# Mutating an antibody Fv against a DUF721 domain-containing protein

The target, a DUF721 domain-containing protein: MKRIKDILNSVIEDIGIKKRVEVAEFVNFAQDFFFRNFGEEITHLFVKKKVLFVGVKSPALRTELQMKKLYLINKVNQEFGKEVIEDIRFIRGK

The starting Fv: VH: QVQLQQPGAELVKPGASVKLSCKASGYTDELDTMNWVKQRPGQGLEWIGNVLPGFSYKNYNEKFKNKATLTVDTSSSTAYMQLSSLTSDDSAFYYCVRKGSGSLEYWGQGTLVTVSA VL: EIVMTQAAPSVPVTPGESVSISCRSSKSLVAINGYSSLNWFLQRPGQSPQLLIYRASNRASGVPDRFSGSGSETAFTLRTSRVEAEDVGVYYCMQSAQTPYTFGSGTKLELK

Backbone model:
């Protein structure tokens, strides 16, 4: 019984580590995905609570990307091979 | 696997305009830009600009901003570059180049534009 | 605009030799993804340019493993080992870190 509790806590910790690694891998992938397509327009990216935030310099490009967000969510998740994010928010670039 | 077809040559008069075509076939990704590159015979390469198919997003090299106009017809998978007010300095090979992998990967064979009186 | 400099306009080689071609940029080419956005192309006589290397060190599909790229930030090297006749042509570096994309002036690889 107490051995089972210790095993369960170790499994929970391993799952948490794997999730953090997956998000980090996704961020690296997403930086590459957006940079290779839009170059220096992309200033920064991060993930919070399954939302990918993408900084975009040009207001016009930011608006157009926002209009195509469902396409981009699906494309990014498909190319990564897992559904890591549920939404993308295009924010002001630095 | 991606192939880009360009006409081989165009002969045009000074002051006229020409519209160069680039038809893509094979697998294409609409998020990869279509780029245009100029090369005068025996000389180096100059990037003119690019367009992202399916978006209004375009970038021009400032040197070519008043010379070149880039468009895409996504229904026919054809990119176009119009060159205006042609002079002898515009005589060159013009390549269309589709981005792939992370760089300018897929090159057309180029169209030789000759501007002569 | 970022200036790309290839100091050597030509390099004579004997088949089977190894050669290096240098390229420098006027500004750092490191992108937000941590890679240097430096690309190498070979233009063989009468042909369109062919992508050899992207992100400073990644070989493009179908490029022989005798080609390798190295360097970061502002200084880059293309190396080819055991040069073959098909490697003759002009080698260009290009930065894609910011628009306008800019090419070096080229380095011609010639057989002796």
């Amino acid at each position: 019984m107490k051995r089972i509790k210790d095993i369960l806590n170790s499994v929970i910790e391993d799952i948490g580590i794997k999730k953090r690694v997956e998000v980090a891998e996704f961020v690296n992938f997403a930086q590459d995905f957006f940079f290779r397509n839009f170059g220096e327009e992309i200033t920064h990216l991060f993930v919070k609570k399954k939302v990918l935030f993408v900084g975009v310099k040009s207001p016009a490009l930011r608006t157009e990307l926002q209009m195509k967000k469902l396409y981009l969510i699906n494309k990014v998740n498909q190319e990564f091979g897992k559904e890591v994010i549920e939404d993308i928010r295009f924010i002001r670039g630095k | 696997q991606v192939q880009l077809q360009q006409p081989g040559a165009e002969l045009v008069k000074p002051g006229a305009s020409v519209k160069l075509s680039c038809k893509a076939s094979g697998y294409t990704d609409e998020l990869d830009t279509m780029n245009w590159v100029k090369q005068r015979p025996g000389q180096g390469l100059e990037w003119i600009g690019n367009v992202l198919p399916g978006f209004s997003y375009k970038n021009y090299n400032e040197k070519f901003k008043n010379k070149a106009t880039l468009t895409v017809d996504t229904s026919s998978s054809t990119a176009y570059m119009q060159l205006s007010s042609l002079t002898s300095d515009d005589s060159a090979f013009y390549y269309c180049v589709r981005k792939g992998s992370g760089s300018l990967e897929y090159w057309g064979q180029g169209t030789l534009v000759t501007v002569s009186a | 605009e970022i200036v790309m400099t290839q100091a050597a306009p030509s390099v004579p080689v004997t088949p089977g030799e190894s050669v290096s071609i240098s390229c420098r940029s006027s500004k750092s080419l490191v992108a937000i993804n941590g890679y240097s956005s430096l690309n190498w192309f070979l233009q063989r006589p009468g042909q369109s340019p062919q992508l050899l290397i992207y992100r400073a060190s990644n070989r493009a599909s179908g490029v022989p493993d005798r080609f390798s790229g190295s360097g970061s930030e502002t200084a880059f090297t293309l190396r080819t080992s055991r040069v073959e006749a098909e490697d003759v042509g002009v080698y260009y570096c290009m930065q894609s870190a910011q628009t306008p994309y800019t090419f070096g002036s080229g380095t011609k690889l010639e057989l002796k």

All structures and binding outcomes here are computed, not measured. Binder residues carry HC or LC, for heavy or light chain, and unprefixed residues are the target's. Numbering runs sequentially along each chain, with no antibody scheme.

The site is mostly helical. HC L31 and HC F55 lie against a largely hydrophobic surface that includes F33, L65, Y71 and L72, while LC I32 covers F35 and I42. Around these, HC D29 pairs with K75, LC R55 pairs with D32, and LC T99 hydrogen-bonds to E40 in a loop. Each variant is compared with the parent sequence, the best design up to that point.

## 1. HC S56R + HC Y57M

The prediction for this CDR-H2 pair is that binding is flat. HC S56 had a backbone hydrogen bond to E64, whereas arginine finds no steady partner. Methionine keeps the tyrosine's contact with L61 but loses E41. HC F55 meanwhile reaches L72, which may offset the losses. The parent sequence stays.

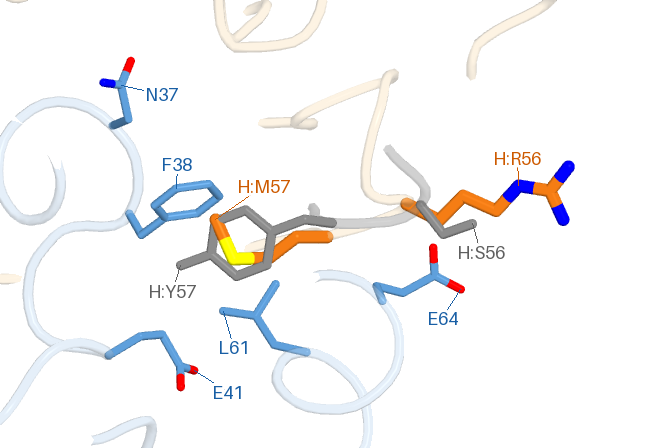
HC S56R + HC Y57M near E41, L61 and E64, with old side chains gray, new ones orange and target residues blue. The close-ups each come from a single predicted structure, whose polar contacts are dashed; the text follows the consensus of the predictions, so the two can differ.

## 2. HC D29T

With HC D29T, the modelled interface is about as good as the parent's. This CDR-H1 aspartate forms a salt bridge with K75 but also sits near the like-charged E79. Threonine gives up both and only grazes Y71 and K75, so attraction and repulsion may have roughly cancelled. The aspartate stays.

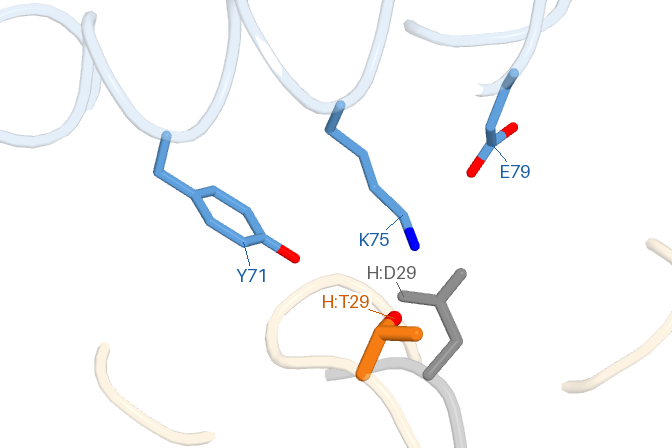
HC D29T with Y71, K75 and E79.

## 3. LC S96N

With LC S96N, the Fv is predicted to bind more tightly. Serine and asparagine alike only brush F35 from CDR-L3, and elsewhere HC K99 and LC N33 lose their packing against R36 and Q31, respectively. The contacts do not explain the gain. This variant becomes the parent sequence.

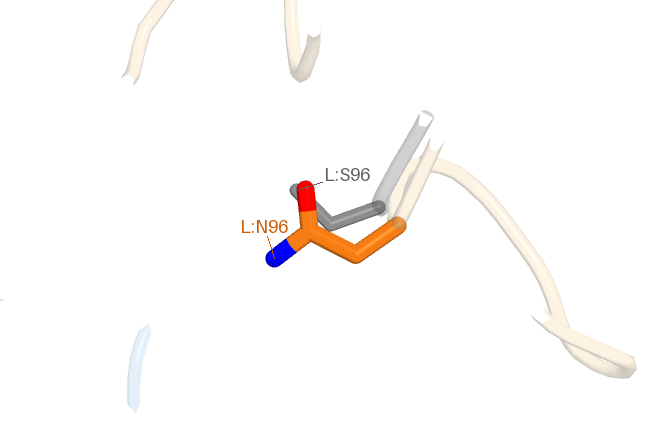
LC S96N, with no target residue close enough to draw.

## 4. HC S56P + LC I32V

Predicted affinity for this pair is severely compromised, and the model cannot place the Fv with confidence. In the parent, HC S56 hydrogen-bonds to E64 and LC I32, in CDR-L1, rests on F35 and I42. Proline removes the hydroxyl and backbone NH and constrains the loop, while valine shortens a hydrophobic contact. Either could be responsible, and neither is kept.

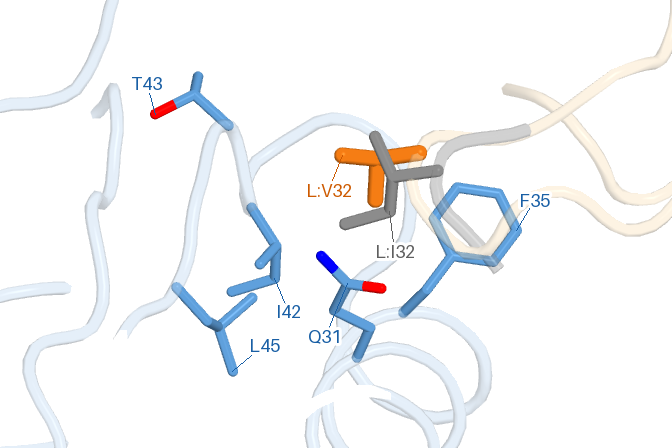
LC I32V with Q31, F35 and I42.

## 5. LC N33H

For LC N33H, the prediction is that binding goes down. In the current parent, this CDR-L1 asparagine hydrogen-bonds to D32. Histidine lies against Q31 and D32 without that bond, and across the interface HC L31 loses N37, F38 and K75. The bulkier ring may shift how the whole Fv sits. The asparagine stays.

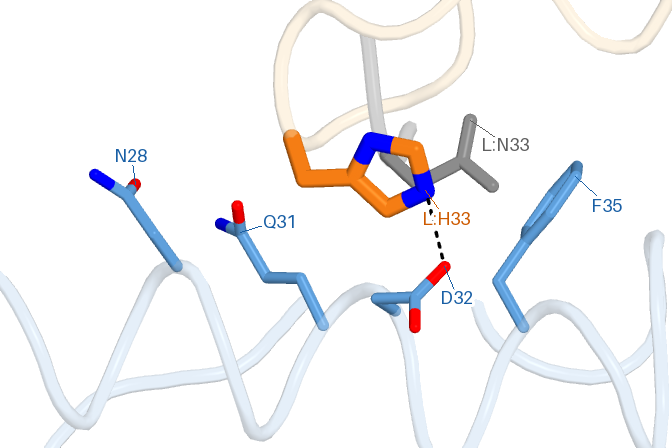
LC N33H with Q31, D32 and F35.

## 6. HC K99L

The computed interface with HC K99L is about level with the parent's. By now this CDR-H3 lysine only skims R36 and N37, and leucine does the same. Nearby contacts shuffle, with HC Y57 picking up F38 as HC L31 and HC F55 release it. The charge seems to matter little here, and the parent is unchanged.

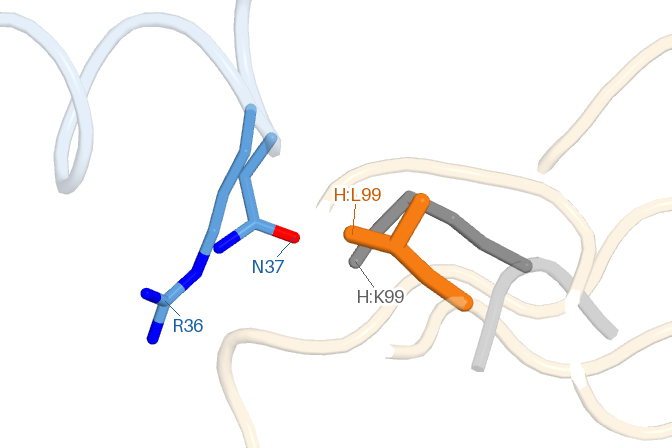
HC K99L beside R36 and N37.

## 7. HC D29H + LC Y35N + LC T99R

With these three mutations, the Fv is expected to bind less tightly. HC H29 trades the K75 salt bridge for contacts with F33 and R36, and LC position 35 has no steady contact in either form. LC R99 replaces threonine's hydrogen bonds to E40 with salt bridges to E40 and E41.

Those pairs look attractive, but exposed salt bridges often yield little, and HC L31 slips off Y71 and K75. No single mutation can be blamed, and all are dropped.

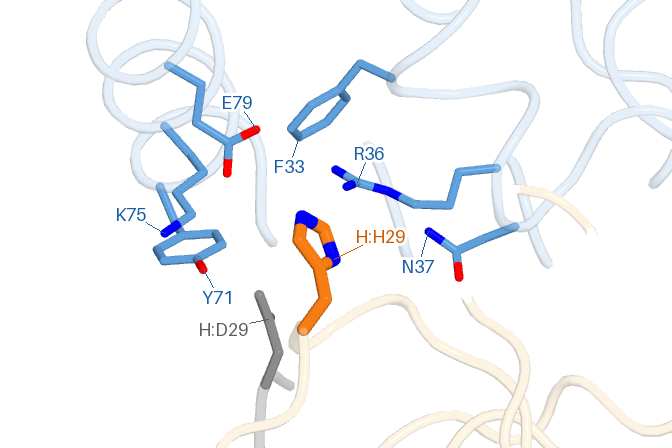
HC D29H with F33, R36, Y71 and K75.

## 8. HC G54F

Predicted affinity improves with HC G54F. The CDR-H2 glycine offered only a backbone hydrogen bond to K68. Phenylalanine keeps it and adds packing against K68 and Y71, while HC F55 extends to Y71 and L72. A lysine's aliphatic stem and a tyrosine ring make a good seat for an aromatic, which probably outweighs losing the bonds from HC S56 to E64. This is the new parent sequence.

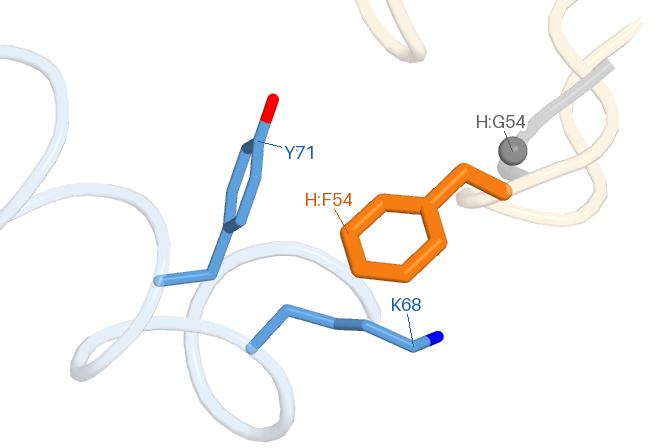
HC G54F with K68 and Y71.

## 9. LC I32E

The prediction for LC I32E is that binding falls sharply. Glutamate abandons the isoleucine's contacts with F35 and I42 and merely grazes Q31, and LC T99 loses its backbone hydrogen bond to E40. A carboxylate is costly to bury, which likely explains why it leaves this hydrophobic patch. The isoleucine stays.

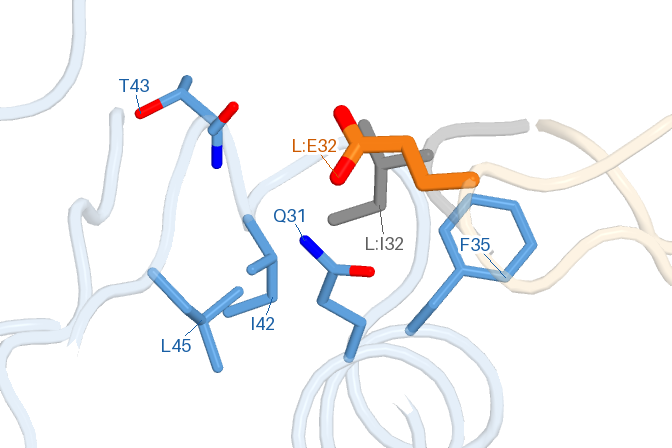
LC I32E with Q31, F35 and I42.

## 10. HC S101K

With HC S101K, the modelled interface is essentially as good as the parent's. The CDR-H3 serine has no steady target contact, and lysine only just reaches R36, a like charge that offers it no pairing. HC D29 loses a hydrogen bond to Y71 at no evident cost. The parent stands.

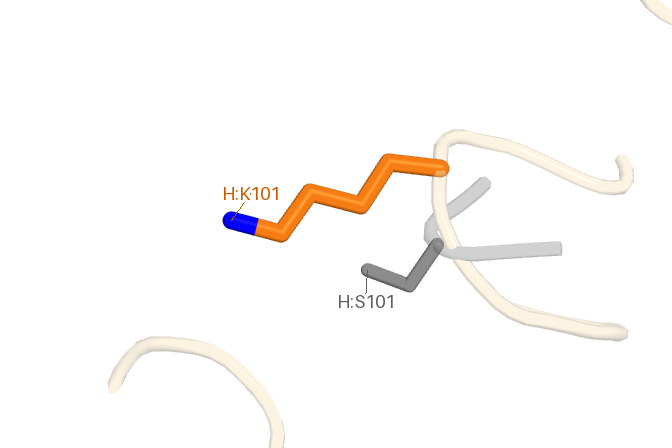
HC S101K, with no target residue near enough to show.

## 11. HC F55H + LC N33R

With this pair, the Fv is predicted to bind far less tightly, and no reliable pose emerges. HC F55 in the parent touches F38, E64, L65, K68, Y71 and L72, a mostly nonpolar setting that should suit histidine poorly. Arginine at LC 33 could in principle pair with D32, but it is much longer than the asparagine bonded there. The two effects cannot be separated, and both mutations are discarded.

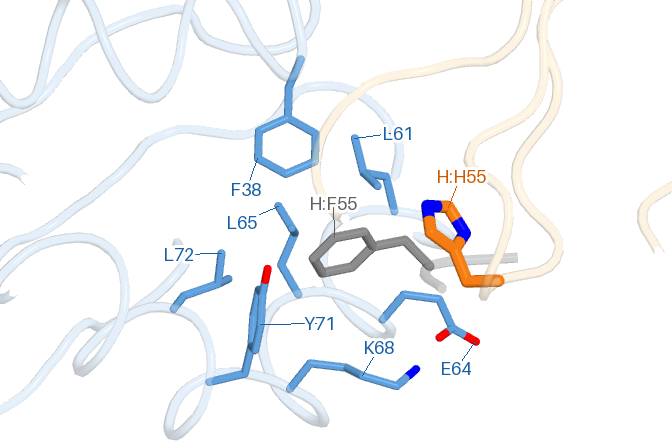
HC F55H laid onto the parent's pose, among F38, L65, K68, Y71 and L72.

## 12. HC S101K + LC A97V

Predicted affinity improves for this pair. HC K101 again only skims R36, and in CDR-L3 valine, like alanine, lightly touches F35 and E40. Since HC S101K alone made no difference on this same parent, the gain points to LC A97V, by itself or in combination. No new contact accounts for it, though a β-branched residue might steady the loop. Both mutations enter the parent sequence.

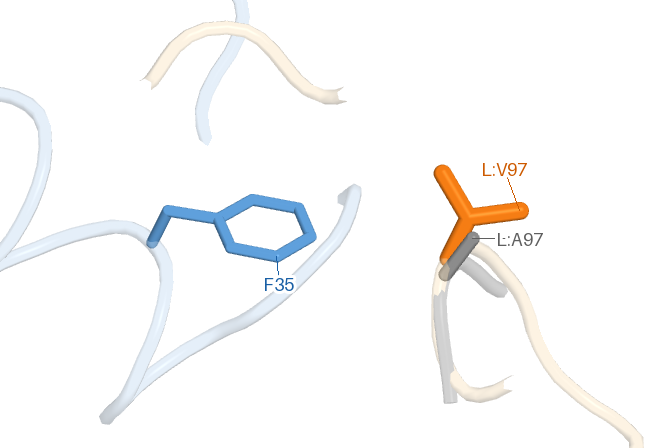
LC A97V near F35.

## 13. LC Q98W

For LC Q98W, the prediction is that binding drops. Both side chains lie against E40 from CDR-L3, and LC V97 even gains packing with F35, so the contacts give no clear reason. A large indole may simply suit this acidic loop less well than a polar amide. The glutamine stays.

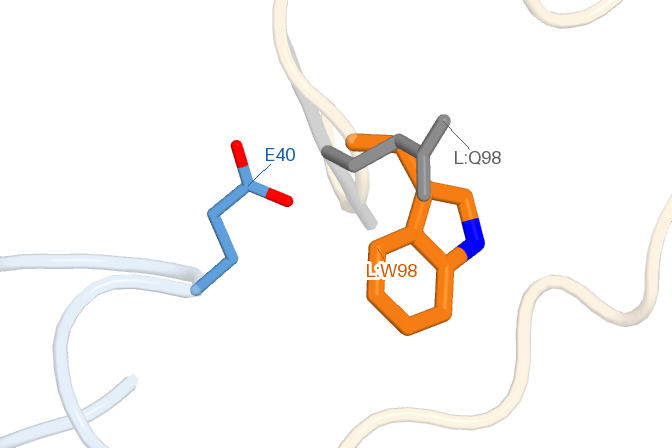
LC Q98W beside E40.

## 14. HC E30R + HC T33S + HC E105Q

The computed interface of this variant is better than the parent's. In CDR-H1, arginine lies against Y71 as glutamate did, while HC positions 33 and 105 have no steady target contact before or after. HC L31 gains L72, and HC Y57 moves its packing from E41 to S58, adding a hydrogen bond there.

Removing two negative charges may help near a site with several acidic residues, but no mutation is tested alone. All three are carried forward.

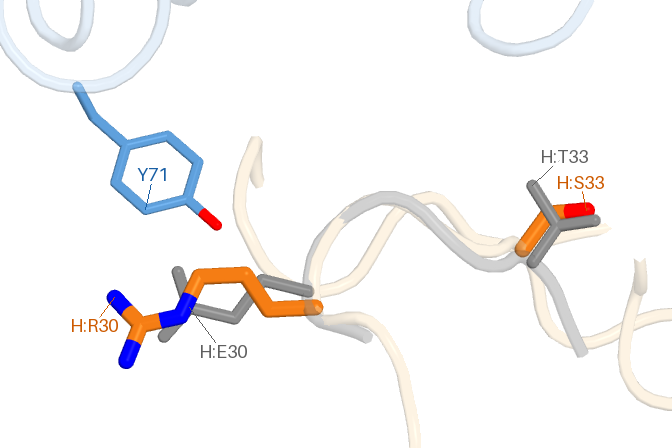
HC E30R + HC T33S, with Y71.

## 15. HC S56L + LC A31T

With this pair, the Fv is expected to bind much less tightly. Leucine, like the parent's serine, only brushes E64, and in CDR-L1 threonine rests on F35 as alanine did. The changes lie elsewhere: LC N33 switches its hydrogen bond from D32 to Q31, HC L31 loses K75, and HC Y57 loses its packing with S58. Extra bulk at either position may nudge the Fv out of register. Neither mutation is kept.

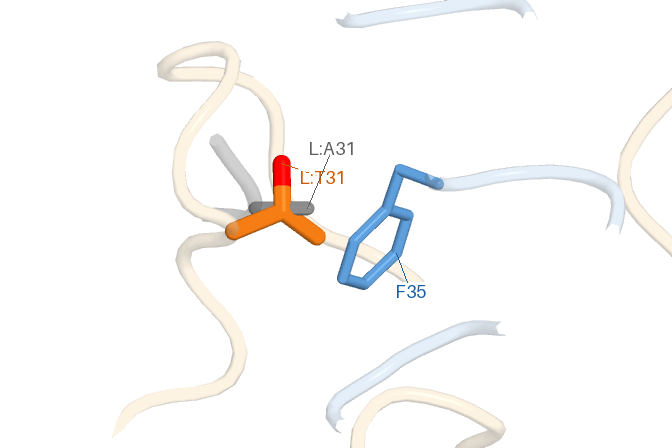
LC A31T against F35.

## 16. HC F54E + HC Y57D

Predicted affinity is badly compromised for this pair. Glutamate loses the phenylalanine's hold on K68 and Y71 and forms no salt bridge with the lysine. Aspartate gives up tyrosine's hydrogen bonds to E41 and S58 and barely reaches L61 and E64. HC L31 and HC F55 also lose L72. Two carboxylates seem a poor substitute for rings on a surface that is partly greasy and partly acidic. The parent stays.

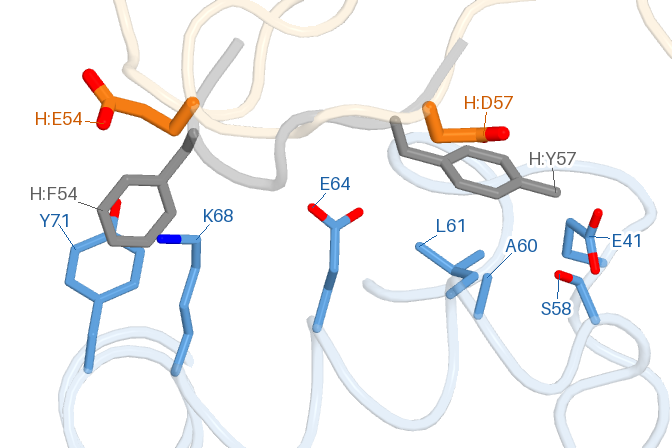
HC F54E + HC Y57D with E41, S58, L61, E64, K68 and Y71.

## 17. HC F54G

For the reversion HC F54G, the prediction is that binding goes down. Glycine only grazes E64 and K68, and the neighbouring HC F55 loses L65 and L72. HC S56 recovers its backbone bond to E64, evidently without making up the difference. This mirrors variant 8 and suggests the ring also helps seat its neighbour. The phenylalanine stays.

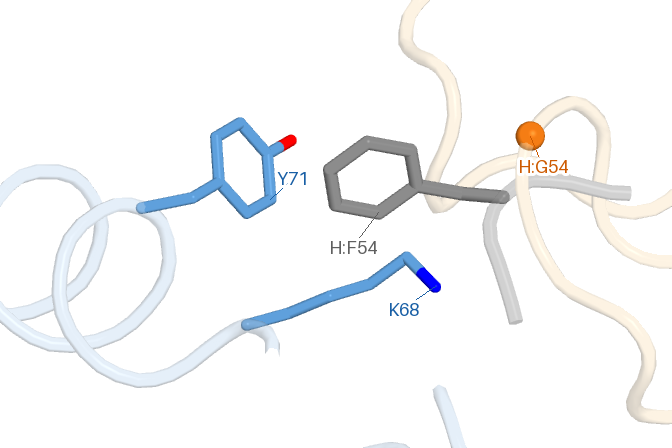
HC F54G with K68 and Y71.

## 18. LC V97H

With LC V97H, the modelled interface is worse than the parent's. Histidine touches F35 and E40 as lightly as valine does, but LC T99 loses both hydrogen bonds to E40. With valine favored over both alanine and histidine, this position may act through the shape of CDR-L3 more than through direct contact. The valine stays.

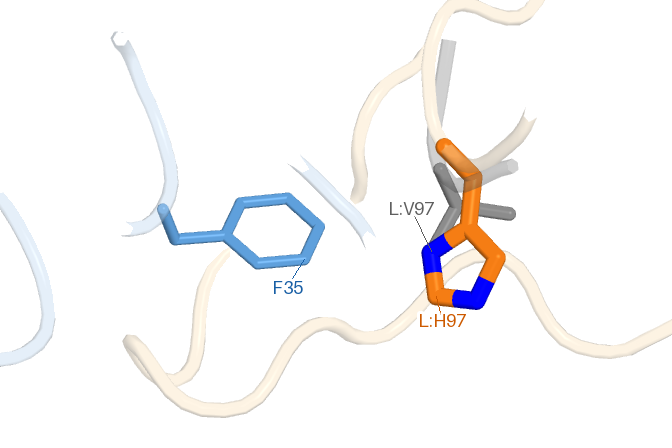
LC V97H near F35.

## The resulting design

Variant 14 is the best overall, with a confidently modelled interface and predicted binding far better than at the start. It carries HC E30R + HC T33S + HC G54F + HC S101K + HC E105Q + LC S96N + LC A97V.

Its sequence: VH: QVQLQQPGAELVKPGASVKLSCKASGYTDRLDSMNWVKQRPGQGLEWIGNVLPFFSYKNYNEKFKNKATLTVDTSSSTAYMQLSSLTSDDSAFYYCVRKGKGSLQYWGQGTLVTVSA VL: EIVMTQAAPSVPVTPGESVSISCRSSKSLVAINGYSSLNWFLQRPGQSPQLLIYRASNRASGVPDRFSGSGSETAFTLRTSRVEAEDVGVYYCMQNVQTPYTFGSGTKLELK

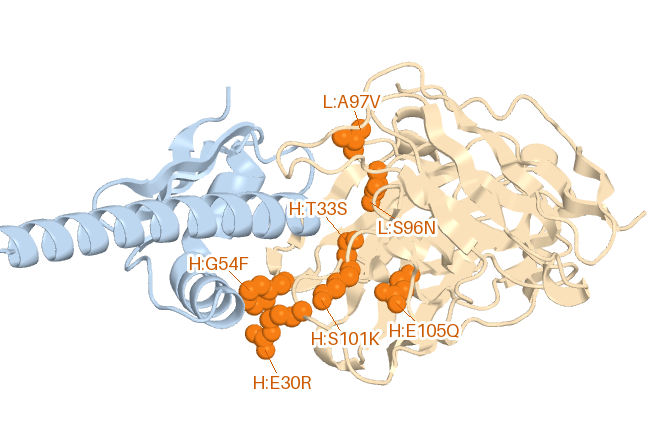
The whole final complex, target pale blue and binder pale orange, with side chains that differ from the start as orange spheres.

## What this target wants

The predictions favor hydrophobic coverage of two patches. On the heavy-chain side, HC L31, HC F54 and HC F55 cover the helical surface around F33, F38, L65, K68, Y71 and L72, with HC Y57 reaching L61. The ring at HC 54 has the clearest support, having been both added and removed alone. On the light-chain side, F35 and I42 call for a nonpolar residue such as LC I32.

At the edges, the models favor modest polar side chains: LC N33 for D32, and LC Q98 and LC T99 for E40. LC R55 supplies a salt bridge to D32, though it is never tested. LC N96 and LC V97 are favored despite little direct contact, while HC 29, 99 and 101 each tolerate a change in charge.

The predictions argue against carboxylates in place of the hydrophobic anchors, and against bulky rings at LC 33, 97 and 98. Changes at HC F55 and LC A31, and proline or leucine at HC 56, also warrant caution, although they fare badly only in combinations.